The target is a tetratricopeptide repeat protein from Enterobacterales, possibly a single domain of it: SWIDQGVNLDEGMKMIRRAVDQRPDDGYIVDSLGWAYYRIGNFEEATKHLERAIDLKPEDPTINDHLGDAYWRVGRKLEARFQ

The starting nanobody, numbered sequentially along its chain, is: QVQLQESGGGLVQAGGSLRLSCAASGNIGRILINGWYRQAPGKERELVASISRSGNTDYADSVKGRFTISRDNAKNTVYLQMNSLKPEDTAVYYCAALERSGGIVSVGDPSSYNYWGQGTQVTVSS

Structure prediction before any mutation:
């Protein structure tokens, strides 16, 4: 089933990328892209897109939750590399 | 734009407990990570514990198993429960908050934090 979930995640990423191409300044769509990167473990790309999403919607509690999680993962990953 | 106020410090005997509070006010909706730091005389400020908006926590090795960070979102308050206190825990304790930085974020680096409280003294006597 994780293979099915992996295939569904890849298809979901393609759909999100198309939505971003059509509406690149929609903060919620940009948030969806950042969160999709988070779910696949690419925390650097997640942070990049989630920061753009928060620039578009600075007070959104969901986007701030996502960015906080992404910062947590990126900061933890960097610290582990240097220890 | 964000104000942080610590409380709960004081003098306590070794083996005792204290609970520190960090009340946040102002434009707090952007806070992403909270941390507790401490600074003993003659030493650098060090991270003691941190907590993310979603509740992820981490601790310095020297306090693991003794200290617990938690958050009450309804009160906009972060807590540090300190049990089994030792004289080496004596320090000024600071709460800190991190919001969007636009750069490299390190939870353990004080320069990543945007807001700081004024500090509360904890003194642990033998």
């Amino acid at each position: 089933s994780w293979i099915d979930q992996g295939v569904n995640l890849d298809e979901g990423m393609k759909m999100i990328r198309r939505a971003v191409d059509q509406r690149p300044d929609d903060g919620y769509i940009v948030d969806s892209l950042g969160w999709a990167y988070y779910r696949i473990g690419n925390f650097e790309e997640a942070t990049k897109h989630l920061e753009r999403a928060i620039d578009l919607k600075p007070e959104d509690p969901t986007i701030n939750d996502h960015l906080g999680d992404a910062y947590w993962r990126v900061g933890r990953k960097l610290e582990a590399r240097f220890q | 734009q964000v104000q942080l106020q610590e409380s709960g410090g004081g003098l306590v005997q070794a083996g005792g407990s204290l609970r520190l509070s960090c009340a946040a006010s102002g434009n707090i909706g952007r806070i992403l990570i909270n941390g507790w730091y401490r600074q003993a005389p003659g030493k650098e400020r060090e991270l003691v514990a941190s907590i993310s908006r979603s509740g992820n926590t981490d601790y310095a090795d020297s306090v693991k198993g003794r200290f617990t960070i938690s958050r009450d979102n309804a009160k906009n308050t972060v807590y540090l429960q300190m049990n089994s206190l030792k004289p080496e825990d004596t320090a000024v304790y600071y709460c800190a908050a991190l919001e969007r930085s636009g750069g490299i974020v390190s939870v353990g680096d004080p320069s990543s934090y945007n807001y700081w409280g004024q500090g509360t003294q904890v003194t642990v006597s033998s």

Every structure and binding effect here comes from computer modelling, not from measurement.

What do N56F and I104L do to the starting design, the first reference? The binder's N56 in CDR2 rests on target W72, and its I104 in CDR3 grazes target L78.

Prediction: The effect is positive, and this becomes the reference. Both positions keep their partners. Phenylalanine may cover the tryptophan ring better, though neither swap is tested alone.

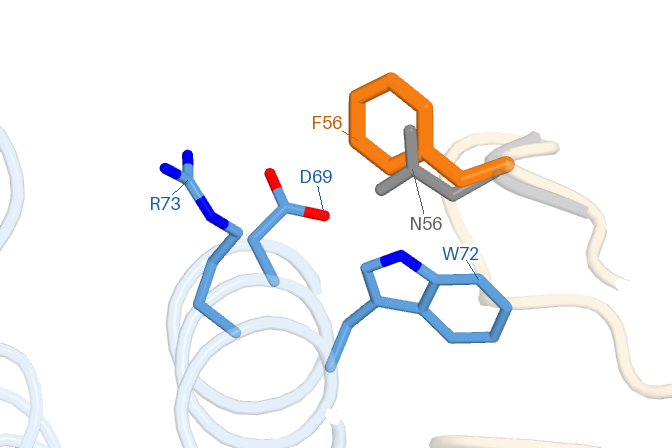
N56F near target D69, W72 and R73, with the old side chain gray, the new one orange and target residues blue. Only one of the repeated predictions is pictured each time, with dashes for its possible hydrogen bonds; some don't hold up in repeat predictions, and the text doesn't count them.

What happens with F56L and G108E? Binder F56 lies against target W72, while the backbone of G108 in CDR3 hydrogen-bonds to target E79.

Prediction: Binding is greatly diminished, so the reference stays. L56 touches target D69 and W72, but E108 sits close to E79, and repulsion between the two acids is a likely cause.

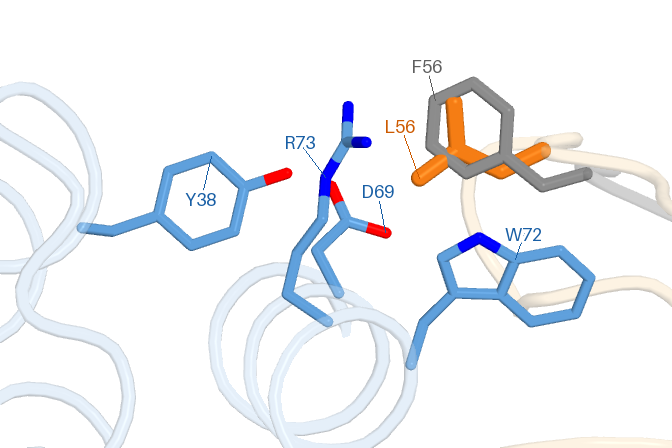
F56L beside target Y38, D69, W72 and R73.

How do S50L and F56I fare? Both CDR2 residues contact target W72.

Prediction: Binding is essentially unchanged, and neither swap is kept. Both new side chains still meet W72, which apparently accepts aliphatic partners, although binder I33 loses target Y71 and V107 loses W72.

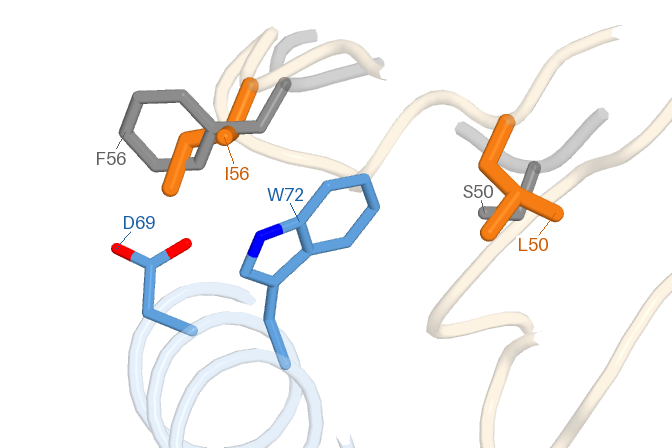
F56I and S50L with target D69 and W72.

What follows from S54N with G108L? Binder S54 in CDR2 hydrogen-bonds to target D69, and G108 to target E79.

Prediction: The effect is negative, leaving the reference in place. Both bonds survive and L108 leans on E79, while binder V107 leaves W72 and other contacts form. These mixed changes offer no clear explanation.

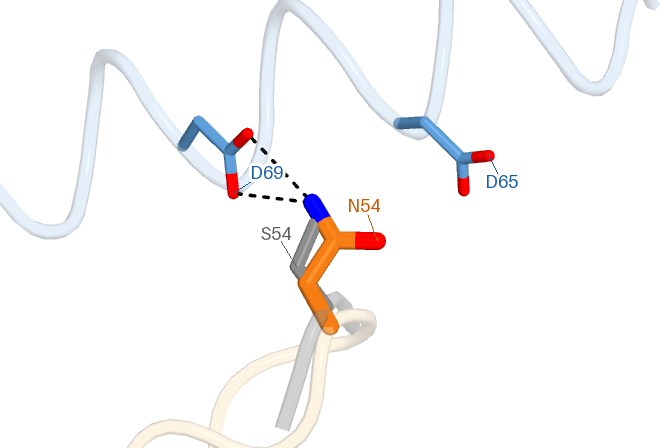
S54N near target D65 and D69.

What about S54G and G108Y, at the same binder positions bonded to target D69 and E79?

Prediction: The model finds this variant far less likely to bind, and it is dropped. Y108 lies against E79 and hydrogen-bonds to it, but G54 hardly reaches D69. Losing the bond to that aspartate may be the cost.

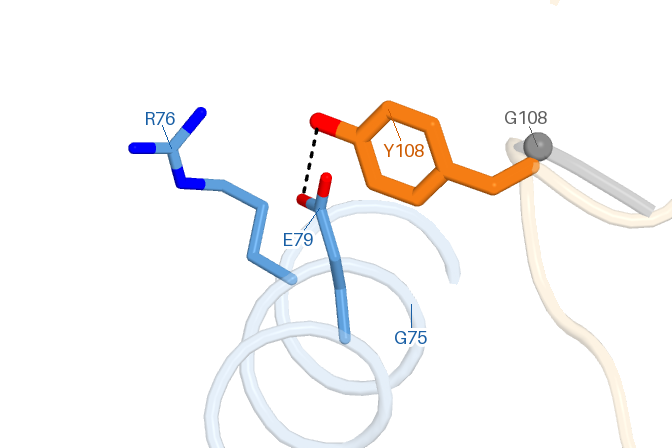
G108Y beside target G75, R76 and E79.

How does the binder respond to R30Y, L32V and T57A? In CDR1, R30 forms a salt bridge with target E59, and L32 nestles among target N64, L67, G68 and Y71. T57 in CDR2 only brushes target W72.

Prediction: The effect is strongly negative, and the reference holds. The binder can no longer be placed reliably. Removing a charge pair and shortening a well-packed leucine could each contribute.

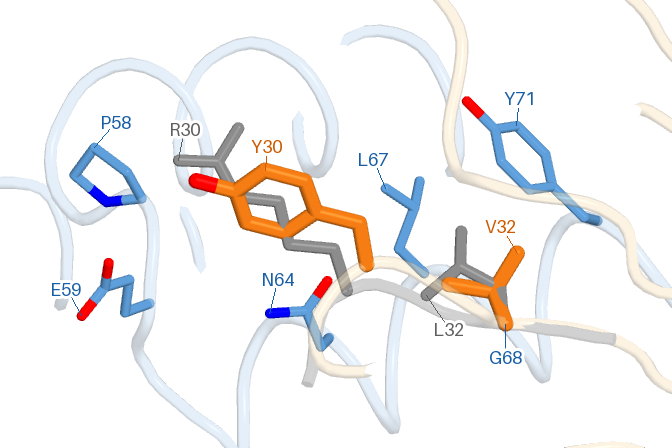
L32V and R30Y with target P58, E59, N64, L67, G68 and Y71.

What comes of F56W and S106E? Binder F56 rests on target W72, and S106 in CDR3 skims target G75 and E79.

Prediction: The effect is about neutral, so the reference remains. W56 keeps the W72 contact, E106 meets target L78, and binder V107 shifts from W72 to G75. A larger ring at 56 seems to be tolerated.

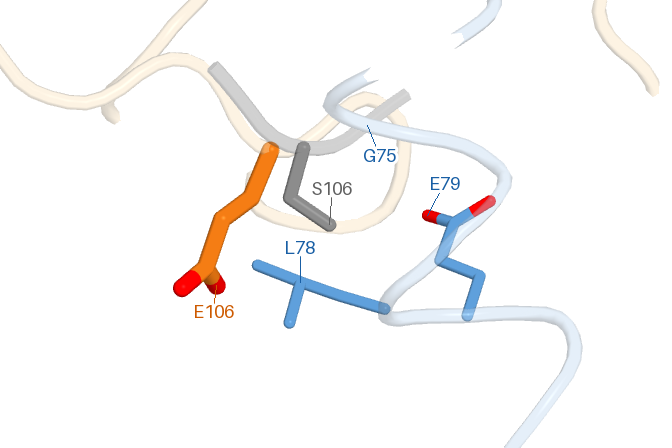
S106E near target G75, L78 and E79.

What is the effect of S54R and V107W? Binder S54 hydrogen-bonds to target D69, and V107 in CDR3 touches target W72.

Prediction: These swaps boost binding and make the new reference. R54 lies along target D65 and forms a salt bridge with D69. W107 spreads over target W72, G75 and R76 and hydrogen-bonds to the W72 backbone. Charge pairing and broader coverage plausibly both help.

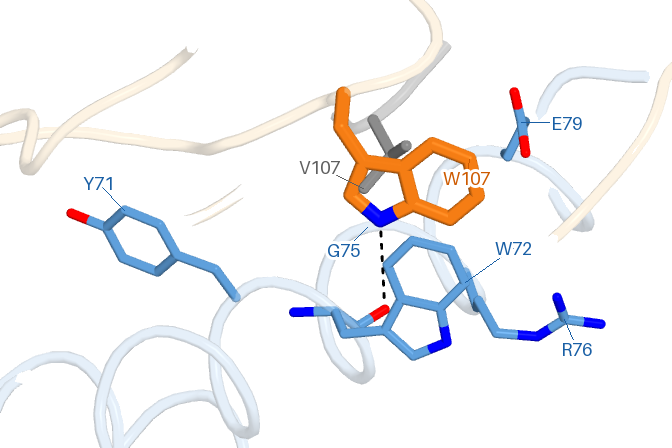
V107W with target Y71, W72, G75, R76 and E79.

Where does a step with R53N and R100D lead? Binder R53 in CDR2 contacts target N64 and pairs with D65. R100 in CDR3 lies across target E51, I54 and L67 and pairs with D55.

Prediction: Binding falls sharply, with no dependable structure, and the reference stands. Two salt bridges are removed and an acid is placed by an acidic patch, which probably repels it.

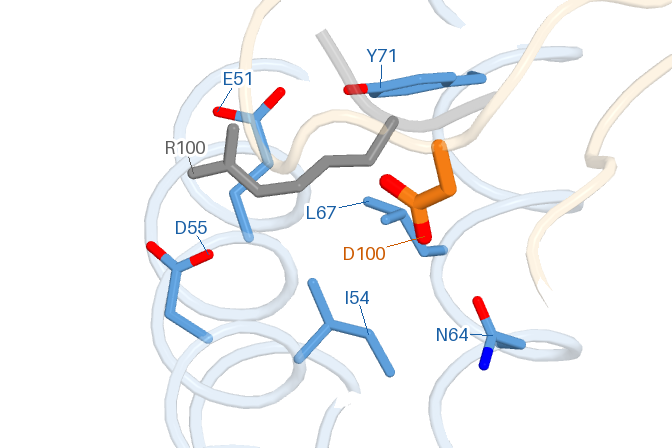
R100D laid onto the earlier design's pose, with target E51, I54, D55, N64, L67 and Y71.

How do G29L, R30Y and S50I change things? Binder G29 in CDR1 grazes target N64, R30 pairs with target E59, and S50 touches target W72.

Prediction: By the model, this design is much less likely to bind, and it is set aside. L29 and I50 keep the old contacts, while Y30 rests on target P58 and E59 without a salt bridge. Losing arginine may matter, but that swap is not isolated.

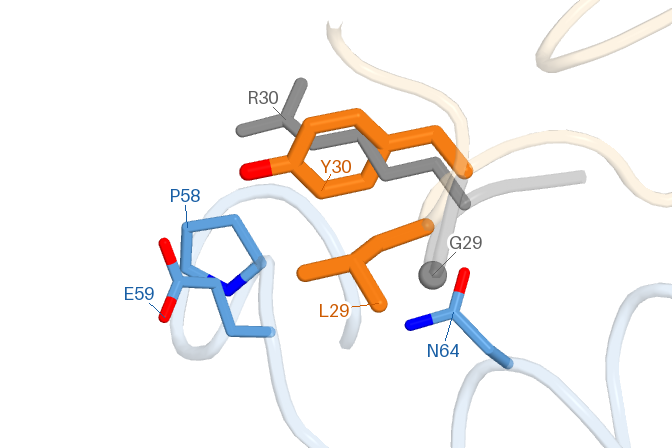
R30Y and G29L near target P58, E59 and N64.

What do S52K and F56Y bring? Both CDR2 residues sit against target W72.

Prediction: A large negative effect, so the reference is retained. The model finds no convincing arrangement. Since position 56 has tolerated tryptophan, crowding by the long lysine at 52 is the likelier explanation.

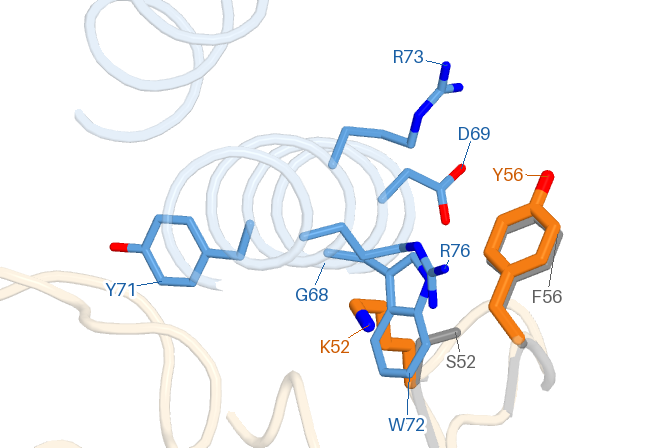
S52K and F56Y laid onto the earlier design's pose, with target G68, D69, Y71, W72, R73 and R76.

What results from R100P and G108Y? Binder R100 contacts target E51, I54 and L67 and pairs with D55, while G108 now only skims target E79.

Prediction: The variant is more likely to bind, by the model, and takes over as the reference. P100 keeps the nonpolar contacts with I54 and L67, and Y108 covers target G75 and E79. Binder L104 reaches target E44, though the salt bridges from positions 30 and 100 disappear. Proline may stiffen the loop. Y108 accompanied a loss earlier, so its value may depend on the other swaps present.

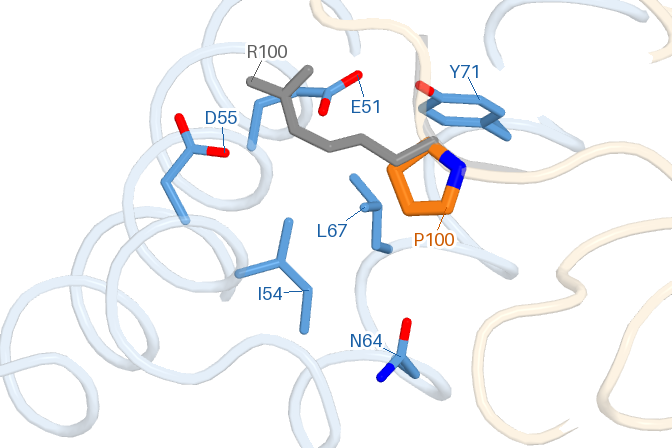
R100P with target E51, I54, D55, N64, L67 and Y71.

How does the pair T57P and L98E perform? Binder T57 has a marginal contact with target W72, and L98 in CDR3 presses against target Y71.

Prediction: The pair severely diminishes binding and is discarded. No reliable complex emerges. Glutamate may bury a charge against the tyrosine ring, and proline may distort the CDR2 strand.

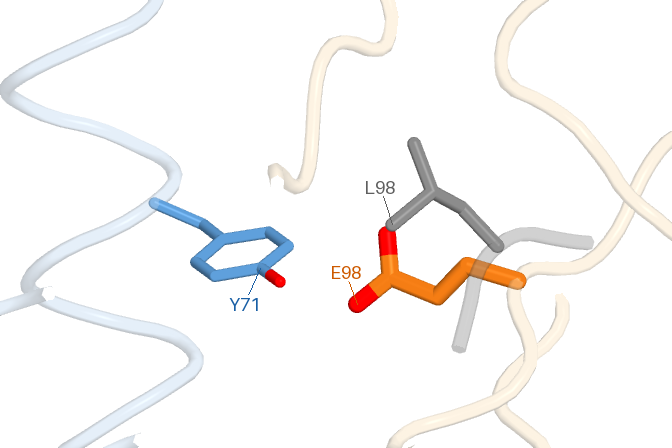
L98E laid onto the earlier design's pose, beside target Y71.

What happens with G102R, S106N and D109R in CDR3? The binder's G102 backbone hydrogen-bonds to target E51, S106 brushes target L78, and D109 has no steady partner.

Prediction: The effect is positive, and all three enter the reference. R102 forms a salt bridge with target D55, N106 touches L78 and hydrogen-bonds to target E79, and R109 grazes target F82. Binder Y108 also gains a bond to target R76. Added positive charge probably suits this acidic surface.

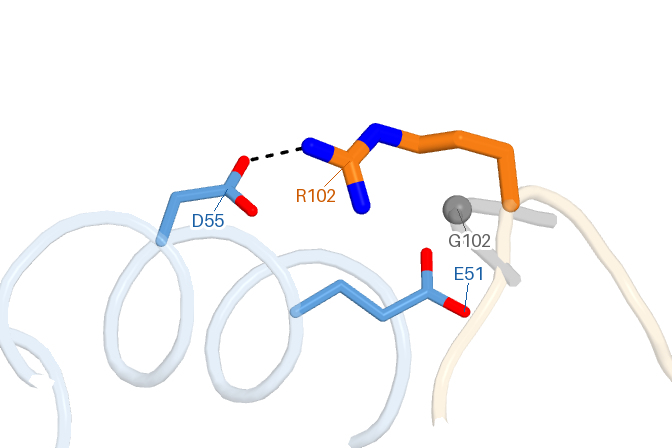
G102R near target E51 and D55.

What do R30F and D58M do? Binder R30 now hydrogen-bonds to the backbone of target P58. Binder D58 in CDR2 touches target W72 and forms a salt bridge with R76.

Prediction: This variant is far less likely to bind, by the model, and the reference is unchanged. Its position on the target is uncertain. Neither nonpolar replacement can supply the original polar link, which may explain the loss.

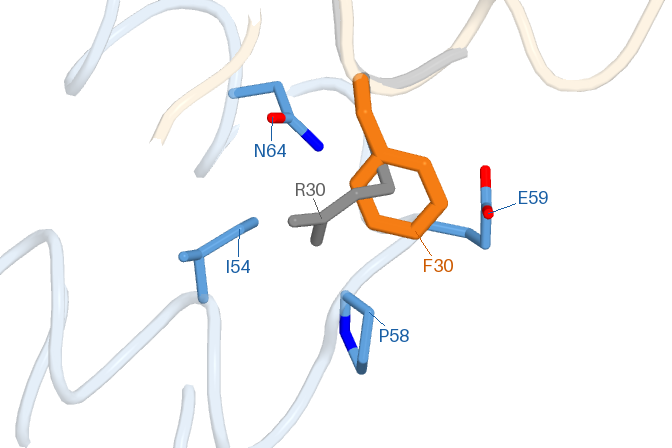
R30F laid onto the earlier design's pose, with target I54, P58, E59 and N64.

How do F56R and W107V turn out? Binder F56 rests on target W72. W107 covers target W72, G75 and R76 and hydrogen-bonds to the backbone of Y71 and W72.

Prediction: Binding is heavily diminished, and neither swap is adopted. R56 keeps W72 and pairs with target D69, but V107 touches only Y71, and binder N106 loses its bond to E79. The tryptophan likely helps hold CDR3 against the helix.

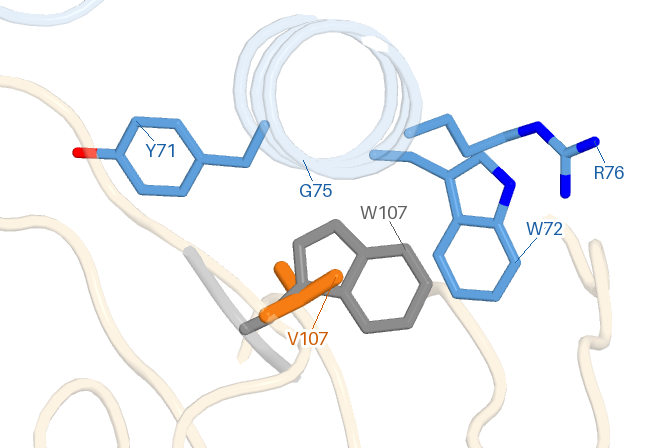
W107V with target Y71, W72, G75 and R76.

What follows from F56P and V105Y? Binder F56 contacts target W72, and V105 in CDR3 contacts target Y71.

Prediction: The effect is strongly negative, so the reference is kept. Both contacts persist, but binder I33, N106 and Y108 each lose one, and binder D58 ends up near the like charge of target E79. Proline's constrained backbone or tyrosine's bulk may shift the loops.

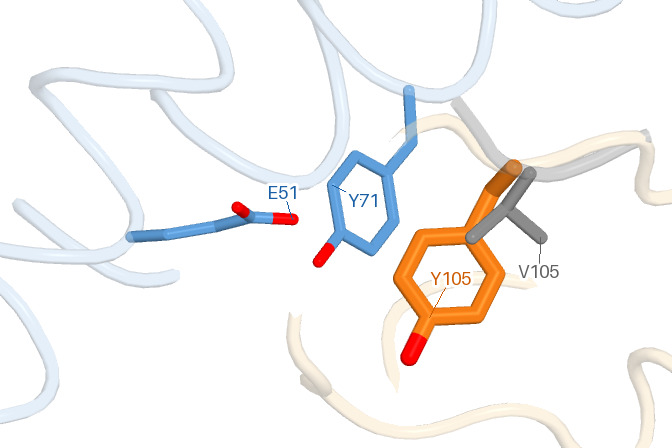
V105Y beside target E51 and Y71.

The best design carries S54R, N56F, R100P, G102R, I104L, S106N, V107W, G108Y and D109R. It has a confidently modelled interface and is predicted to be far more likely to bind than the start: QVQLQESGGGLVQAGGSLRLSCAASGNIGRILINGWYRQAPGKERELVASISRRGFTDYADSVKGRFTISRDNAKNTVYLQMNSLKPEDTAVYYCAALEPSRGLVNWYRPSSYNYWGQGTQVTVSS

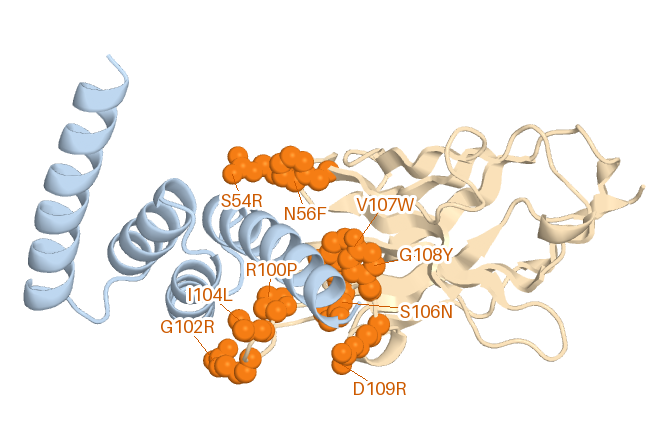
The whole final complex, with the target pale blue, the binder pale orange and side chains that differ from the start as orange spheres.

The predictions favor a binder that covers target Y71 and W72 with nonpolar side chains: L32, I33, L98 and V105 around the tyrosine, and F56 and W107 on the tryptophan, with a small serine at 52. Binder Y108 extends this cover over target G75, R76 and E79, while P100 meets target I54 and L67.

Around that core, the model favors matched charges and hydrogen bonds. Binder R53, R54 and R102 pair with target D65, D69 and D55, binder D58 pairs with target R76, and binder R30 and N106 bond to target P58 and E79.

The predictions argue against acids at binder positions 98, 100 and 108, aromatics at 30, shrinking 32 or 107, enlarging 52 or 105, and proline at 56 or 57. Every step combines swaps, so each of these preferences remains an inference.